# Design review: a nanobody against cytidine deaminase

The starting design is a 112-residue nanobody (VHH) that sits against a group of β-strands and neighbouring loops on cytidine deaminase. Every structure and binding outcome here comes from computational prediction, and none is an assay measurement.

Target: YMQQEVVLLVTRLGSPLFSGCNIENACYPLSVCAERTAIQKAISEGYKEFRAIAIASDLQDDFISPCGACRQVMREFGTDWAVYMTKLDGTYVVRTVRELLPESFGPEDLQK

Starting nanobody: EVQLVESGGGLVQAGGSLRLSCVASGITIDNQFLAWYRQPPGNERDWVATILPDEEVYADSVKGRFTVSRDNAKNTLYLQMNSLEPEDTATYYCWDFSRNIWGQGTLVTVSS

Folding the sequences together gives this model.
Amino acid sequence: YMQQEVVLLVTRLGSPLFSGCNIENACYPLSVCAERTAIQKAISEGYKEFRAIAIASDLQDDFISPCGACRQVMREFGTDWAVYMTKLDGTYVVRTVRELLPESFGPEDLQK
Amino acid sequence: EVQLVESGGGLVQAGGSLRLSCVASGITIDNQFLAWYRQPPGNERDWVATILPDEEVYADSVKGRFTVSRDNAKNTLYLQMNSLEPEDTATYYCWDFSRNIWGQGTLVTVSS
């Protein structure tokens, strides 16, 4: 049931930038959040290292936080990159992926 | 009404410097994700630089020569361009991520 949200994904080197929006599906569990849309675009173009992602709603001045599935997707590509949860008035919260999903399962656990 | 207005463009010799301004009205630029893009004549718009709340990122072609900054008191985004080259000739636009708003652009021409 995610509302309209817009994200800006910044690669480790700062270029290129990737934007994303929600992709809704009539079968609601198949909907894709804006965060995952942007990450999937970046991965499909060969960019696997990220510096930051900003999340804003383009319909409302609400504070939006990534869902748990999106947090796990972000975790796959590192724990130390930044997630900005922003409002139109310029207030924001920044967290690392580690802070948003502490003690998380990741790719390094598959090598144990 | 939200507006971004660029200024400071002009004709400059190669090796010279120029500072562009983007004055925002109807929003505060504090902690916003803001960017500079440029459109060379007859070409597509290219990303130049982005300012995040806590850092700045640059395209490889301008890194070390251009500096993006903001002055919250004047509600203005700046692009300091040094060591200009003819390939920097373009119309420069500022952009606000959260609202997807562009300025009207300011032309920079770098002559050899």

Numbering runs sequentially along each chain and follows no antibody scheme. Substitutions always refer to the binder, and target residues are labelled as such.

The binder's Phe33 (CDR1), Trp95 and Phe97 (both CDR3) cover a largely hydrophobic strand surface around target Leu8 and Ala54. CDR2 spans target Gly14, Arg51 and Tyr84, while framework Trp47 rests on the Gly14 loop. At the edge, Asn31, Gln32 and Arg99 hydrogen-bond to the backbone of the target loop containing Leu88 and Gly90. Each design is built on the current lead and compared with it, beginning with this one.

## 1. T28L + P53V

Thr28 in CDR1 has no lasting target contact, while Pro53 in CDR2 lies against target Tyr84 and Tyr92. Together, the substitutions have essentially no predicted effect on binding, and neither is kept. Leu28 stays off the target, and Val53 meets the same tyrosines, probably because it is similarly compact and nonpolar.

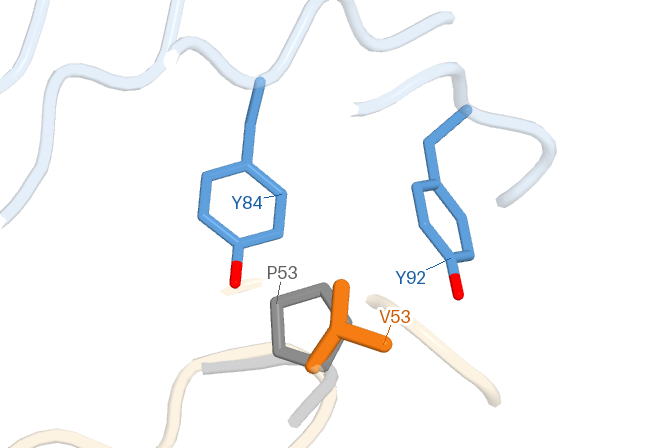
P53V beside target Tyr84 and Tyr92, with the old side chain gray, the new one orange and target residues blue. These views use one predicted model apiece and draw its polar contacts as dashes; the text follows the consensus of the predictions, so the two can differ.

## 2. F33W

Phe33 contacts target Ala54, Tyr84 and Thr86. Relative to the current lead, F33W makes the predicted interaction weaker. The variant cannot be placed reliably, but the larger indole may fit poorly with the surrounding binder residues as they stand.

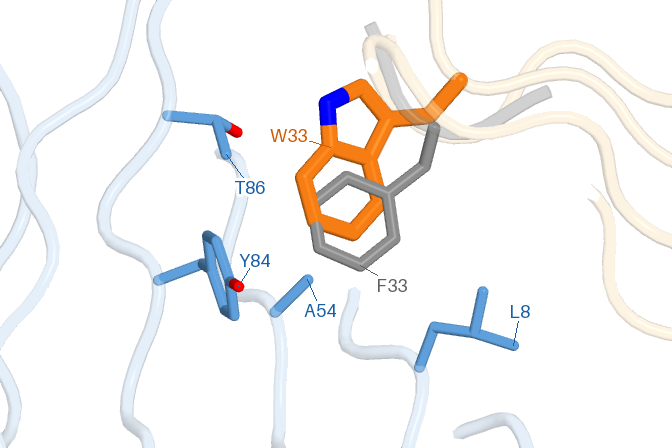
F33W with target Leu8, Ala54, Tyr84 and Thr86.

## 3. P53W

Pro53 nestles against target Tyr84 and Tyr92. In the model, P53W appears to impair binding. Its binding mode is uncertain, though the contrast with valine suggests limited room beside the tyrosines.

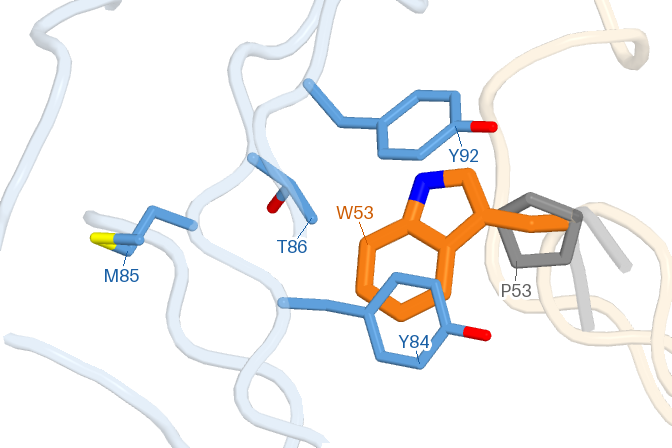
P53W, overlaid on the earlier design's pose, near target Tyr84, Met85, Thr86 and Tyr92.

## 4. R99P

Arg99 in CDR3 leans on target Leu88 and hydrogen-bonds to its backbone. The R99P variant is predicted to perform on par with the current lead, which stays. Pro99 makes no sustained contact, and Trp47 loses target Leu17. Meanwhile, Phe33 gains target Leu8 and binder Asp54 bonds to target Tyr84, which may offset the losses.

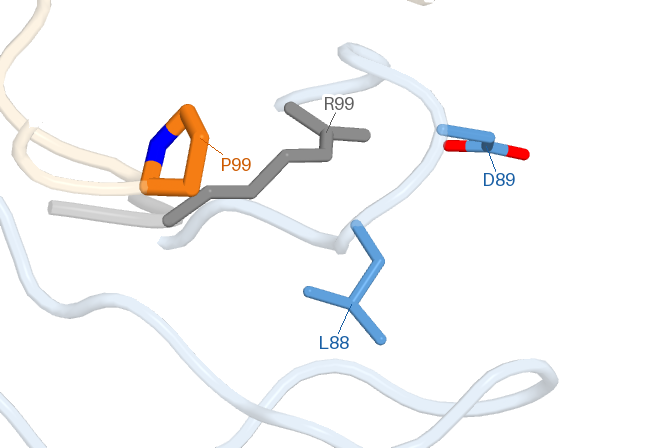
R99P near target Leu88 and Asp89.

## 5. R99F

Here phenylalanine replaces the same arginine beside target Leu88. Following R99F, the binder is expected to bind about as strongly as before, and the lead is unchanged. The pose is unreliable, but tolerance of both proline and phenylalanine suggests that Arg99 is dispensable.

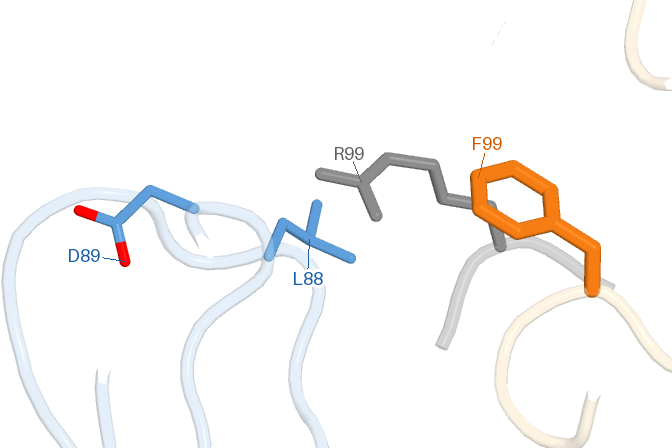
R99F near target Leu88 and Asp89.

## 6. P53W + W95M + F97W

Pro53 meets target Tyr84 and Tyr92, Trp95 touches target Leu8, and Phe97 covers target Val6, Val7, Leu8, Ala54 and Ala56. The computed verdict is a loss. No dependable pose emerges. P53W is unfavorable alone, so the result says little about either CDR3 substitution.

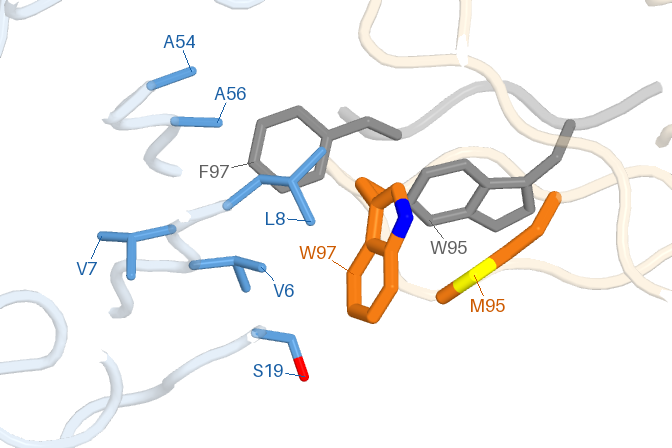
F97W and W95M with target Val6, Val7, Leu8, Ser19, Ala54 and Ala56.

## 7. N31Y + E55K + F97G

Asn31 bonds to the target Gly90 backbone and touches target Tyr92, Glu55 forms a salt bridge with target Arg51, and Phe97 covers the hydrophobic strands. These substitutions are predicted to impair binding. With the placement unresolved, plausible causes include a positive lysine facing that arginine and the removal of the Phe97 ring.

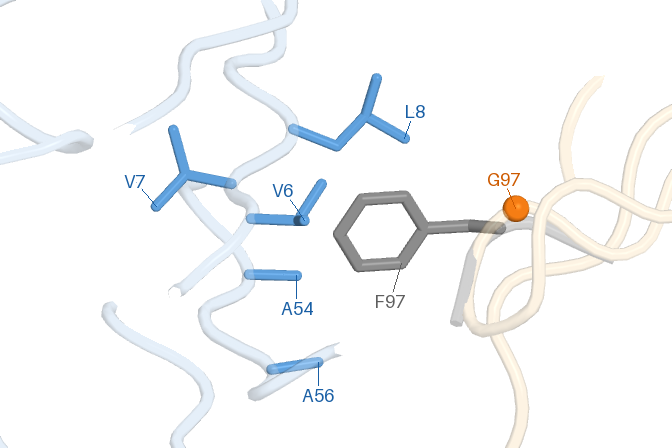
F97G, overlaid on the earlier design's pose, with target Val6, Val7, Leu8, Ala54 and Ala56.

## 8. F33L + F97V

Phe33 and Phe97 both reach target Ala54, from the Tyr84 and Val6 sides respectively. Relative to the current lead, the pair weakens the modelled interaction. There is no trustworthy structure to inspect, but two smaller side chains may leave the hydrophobic surface poorly covered.

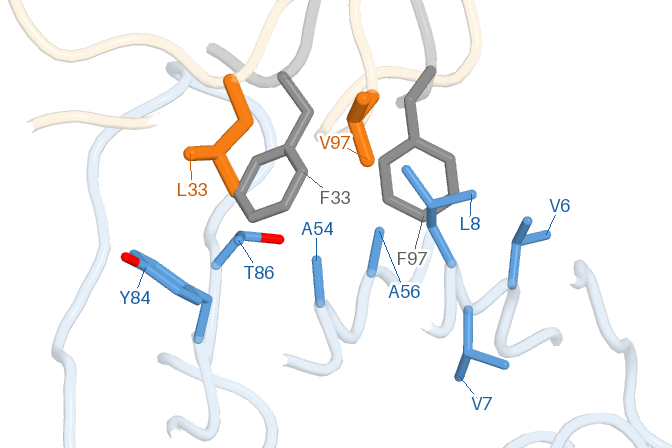
F97V and F33L with target Val6, Leu8, Ala54, Ala56, Tyr84 and Thr86.

## 9. F97R + S98Q

Phe97 lies on the patch around target Leu8, while its neighbour Ser98 only grazes target Ala56, Thr86 and Leu88. This combination appears to impair predicted binding. The pose is uncertain, although a charged and a polar side chain would be expected to suit this nonpolar surface badly.

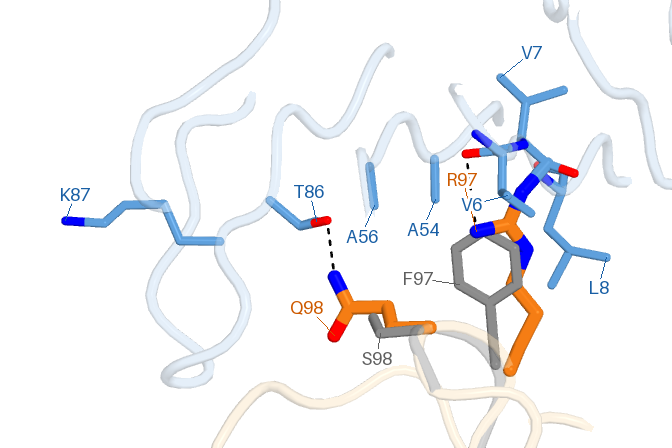
F97R and S98Q with target Val6, Leu8, Ala54, Ala56, Thr86 and Lys87.

## 10. P53S + V57I + F97G

Pro53 touches the target tyrosines, Val57 in CDR2 contacts target Val10, Gly14 and Arg51, and Phe97 covers the strands. The variant is predicted to perform worse than the current lead, and its placement is unclear. As in design 7, glycine leaves the patch under Phe97 without replacement cover, a plausible cause that is not isolated.

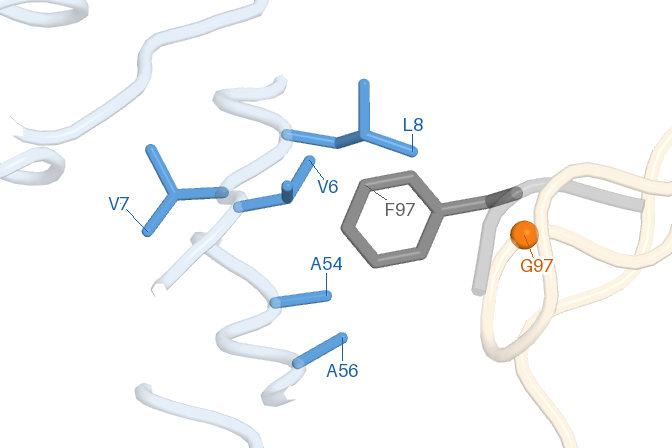
F97G with target Val6, Val7, Leu8, Ala54 and Ala56.

## 11. P53M + D54V + E56Q

In CDR2, Pro53 rests on target Tyr84 and Tyr92, Asp54 brushes both, and Glu56 skims target Arg51. Following these substitutions, the binder is expected to bind more weakly. No reliable contacts are available to explain why. Methionine's length and the removal of two negative charges are both candidates.

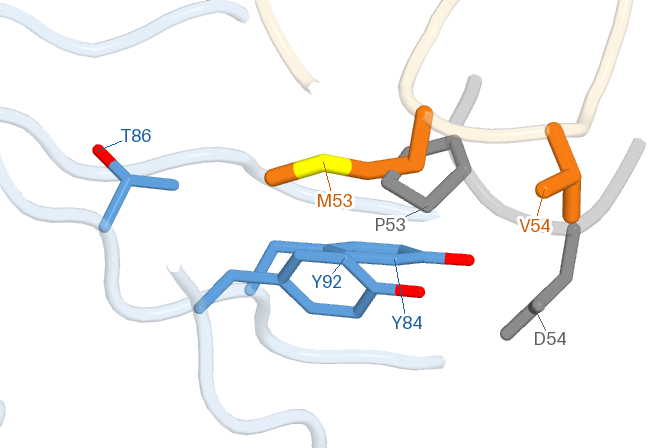
P53M and D54V near target Tyr84, Thr86 and Tyr92.

## 12. V57T

Val57 sits against target Val10, Gly14 and Arg51. The predicted verdict on V57T is a gain, and it becomes the current lead. Thr57 gives up target Val10, keeps the other neighbours and hydrogen-bonds to the target Gly14 backbone. Threonine offers a hydroxyl within a valine-like shape, which likely suits this accessible stretch of backbone.

Elsewhere, Thr28 reaches target Asp89, Gln32 bonds to the target Lys87 backbone, and Trp47 trades target Leu17 for Pro16. Arg99 loses its hydrogen bond.

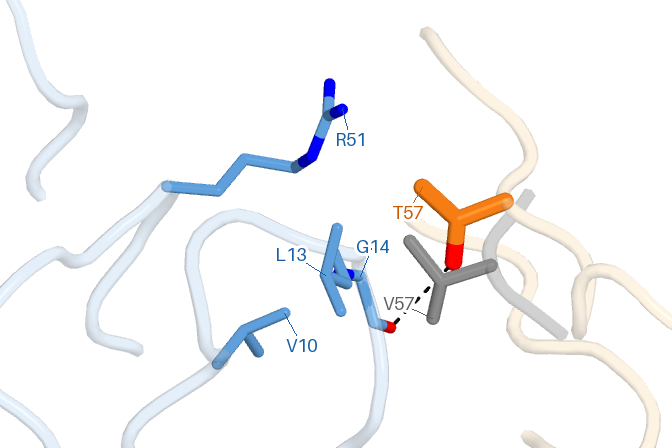
V57T with target Val10, Leu13, Gly14 and Arg51.

## 13. Q32R + F33W + L52W

Gln32 bonds to the backbone of target Lys87 and Leu88, Phe33 contacts target Ala54 and Tyr84, and Leu52 in CDR2 just reaches that tyrosine. Introduced together, the substitutions impair predicted binding.

The pose shifts. Arg32 keeps the Leu88 bond and touches target Gly90. Trp33 adds target Leu8, Thr86 and Tyr92, and Trp52 meets target Val10, Ala52 and Tyr84. However, Asn31 loses its hold on target Gly90, and Thr28 leaves target Asp89. The broader coverage may come with strain, but the contacts do not settle the cause.

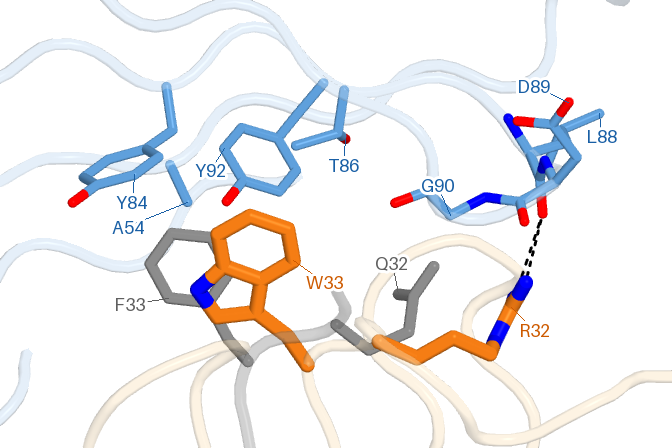
F33W and Q32R with target Ala54, Tyr84, Thr86, Leu88, Gly90 and Tyr92.

## 14. N31E + T50S + P53W

Asn31 and Thr50 (CDR2) bond to the backbone of target Gly90 and Gly14 respectively, and Pro53 adjoins the target tyrosines. Relative to the current lead, the modelled interaction is far weaker, with no credible pose. P53W is already a liability, and disturbing the backbone bonds may add to it.

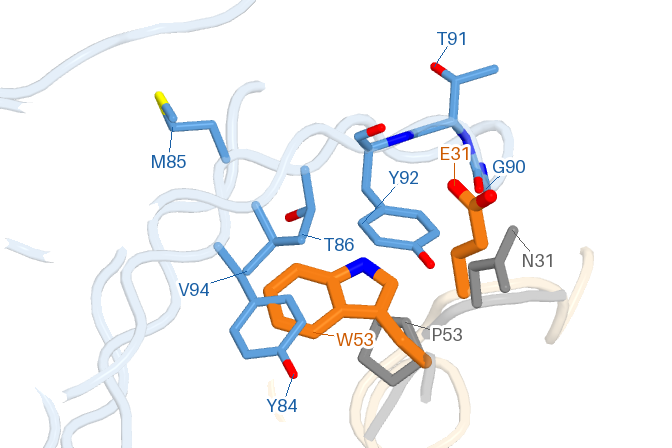
P53W and N31E, overlaid on the earlier design's pose, near target Tyr84, Thr86, Gly90 and Tyr92.

## 15. F33W

In the lead carrying Thr57, Phe33 rests on target Ala54 and Tyr84. Here F33W appears to impair predicted binding severely. The variant again cannot be placed with confidence, suggesting that Thr57 alone does nothing to accommodate the indole.

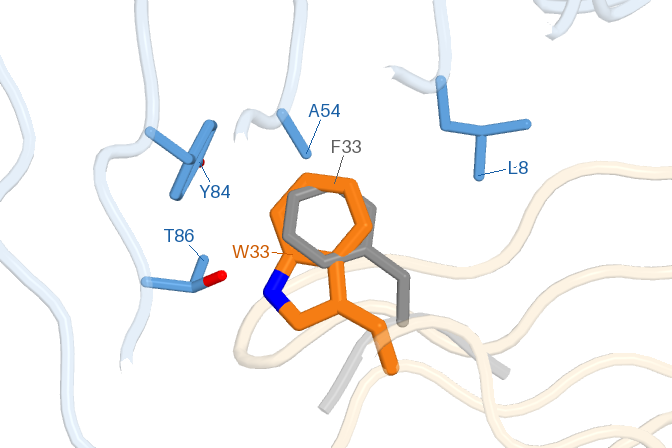
F33W with target Leu8, Ala54, Tyr84 and Thr86.

## 16. E56T

Glu56 has no persistent target contact in the current lead. The E56T variant performs about equally in the prediction and is not kept. Thr56 also stays clear of the target, which probably explains the tolerance. The contacts of Thr28 with target Asp89 and of Gln32 with target Lys87 disappear at no evident cost.

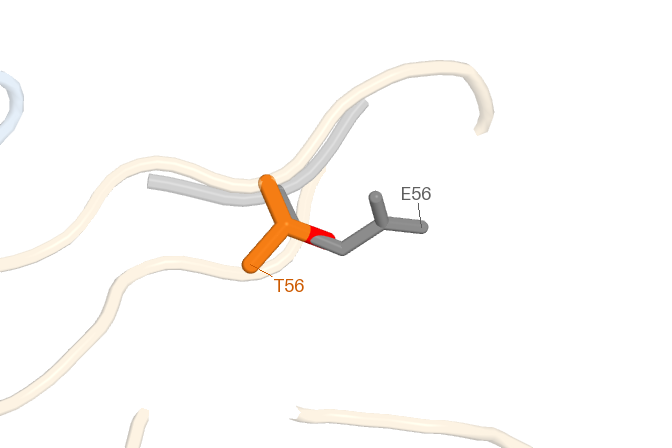
E56T, with no target residue close enough to be drawn.

## 17. T57V + F97S + S98M

Thr57 bonds to target Gly14, Phe97 covers the hydrophobic patch, and Ser98 brushes target Ala56 and Leu88. Following these substitutions, predicted binding is about as strong as before, and the lead stays.

Val57 lacks the hydrogen bond, Ser97 retains only target Leu8, and Trp95 loses that leucine. Met98, however, spreads over target Val6, Leu8, Ala54 and Ala56. It apparently takes over from Phe97, suggesting that nonpolar cover matters more than which position supplies it.

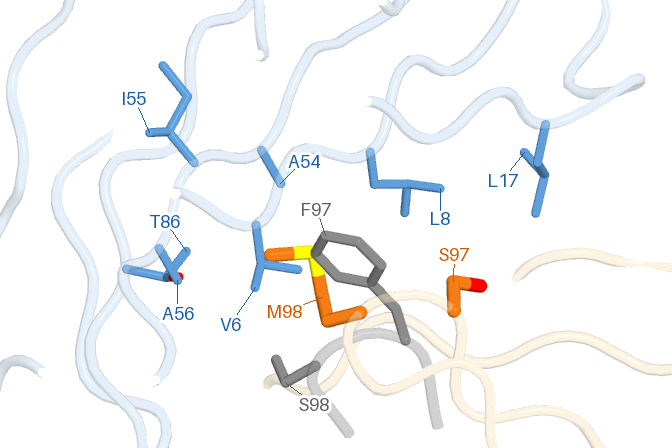
F97S and S98M with target Val6, Leu8, Ala54, Ile55 and Ala56.

## 18. Q32R + L52W + E56T

Gln32 bonds to the backbone of target Lys87 and Leu88, Leu52 grazes target Tyr84, and Glu56 is off the target. The computed verdict is a gain, and all three substitutions join Thr57 in the current lead.

In a shifted pose, Trp52 spans target Leu8, Val10, Ile53, Ala54 and Tyr84. Arg32 bonds to the target Leu88 backbone and lies on target Gly90, while Thr56 skims target Arg51. Phe33, Trp47 and Glu55 gain contact with target Tyr92, Leu17 and Arg51 respectively. Asn31 loses target Gly90, and Thr28 loses target Asp89.

Filling hydrophobic space that leucine hardly reached is a plausible benefit, though no substitution is isolated here. Design 13 differs only in having Trp33 and Glu56, so the surroundings seem to matter.

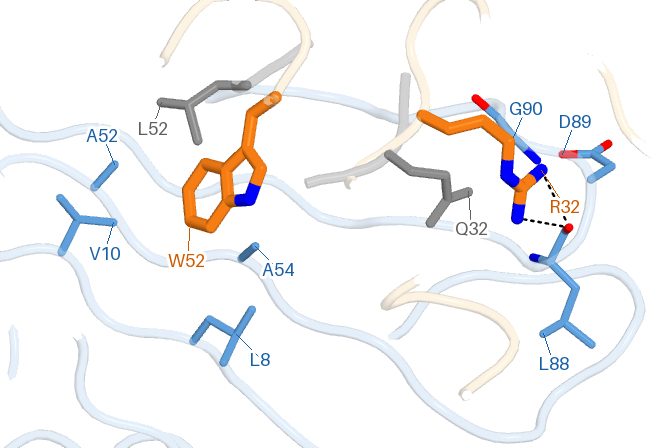
L52W and Q32R with target Leu8, Val10, Ala52, Ala54, Leu88 and Gly90.

## 19. F33W + E55G

Phe33 now touches target Ala54, Tyr84, Thr86 and Tyr92. Glu55 lies against target Arg51, Ala52 and Tyr84, forming a salt bridge with the arginine. Introduced into this binder, the pair improves predicted binding and is carried forward.

Trp33 covers target Leu8, Val10, Ile53, Ala54 and Tyr84, while Gly55 makes no lasting contact. Trp52 withdraws from target Leu8, Ile53 and Ala54 and gains target Arg51. Binder Pro53 gains contact with target Tyr84, and binder Asp54 hydrogen-bonds to it. Glycine may give CDR2 the room or flexibility to accommodate both tryptophans, although E55G is not tested alone.

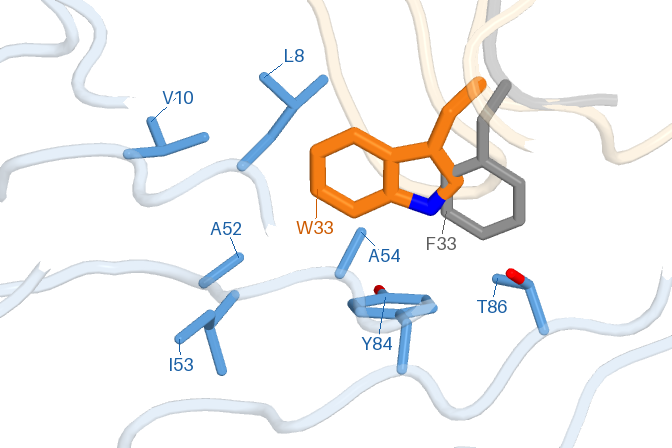
F33W with target Leu8, Val10, Ile53, Ala54, Tyr84 and Thr86.

## The resulting design and what the target favors

Design 19 is the best overall, carrying Q32R + F33W + L52W + E55G + E56T + V57T. It is predicted to bind far better than the start, with moderate confidence in the modelled interface.

Final nanobody: EVQLVESGGGLVQAGGSLRLSCVASGITIDNRWLAWYRQPPGNERDWVATIWPDGTTYADSVKGRFTVSRDNAKNTLYLQMNSLEPEDTATYYCWDFSRNIWGQGTLVTVSS

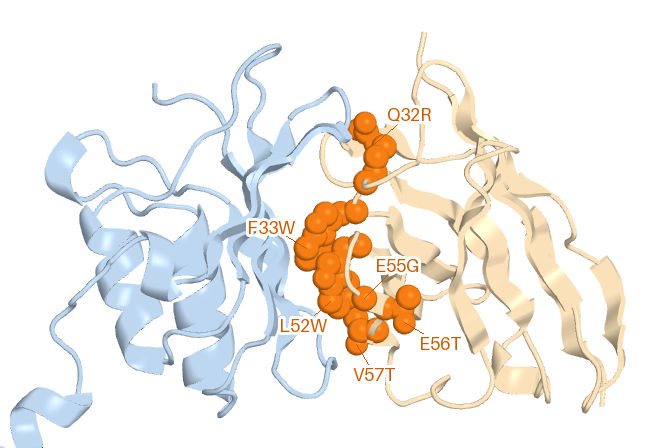
The whole final complex, with the target pale blue, the binder pale orange and side chains that differ from the start as orange spheres.

The predictions favor broad nonpolar cover of the target strands around Val6, Leu8, Val10 and Ala54. Binder Trp33, Trp52 and Phe97 supply most of it, supported by Trp95, and Met98 appears able to stand in for Phe97. Beside target Tyr84 and Tyr92, binder position 53 suits compact proline or valine.

At the rim, the predictions favor hydrogen bonds to the target backbone. Thr57 to target Gly14 is the only gain traced to a single substitution, and Arg32 maintains the bond to target Leu88. Framework Trp47 covers the target loop from Ser15 to Leu17, while Arg99 and the Glu55 salt bridge appear expendable.

The predictions argue against tryptophan at binder position 53, and against shrinking or charging position 97 without replacement cover. They also disfavor adding Trp33 in isolation, since it appears in an improved design only alongside Arg32 and a remodelled CDR2 containing Trp52, Gly55 and Thr56.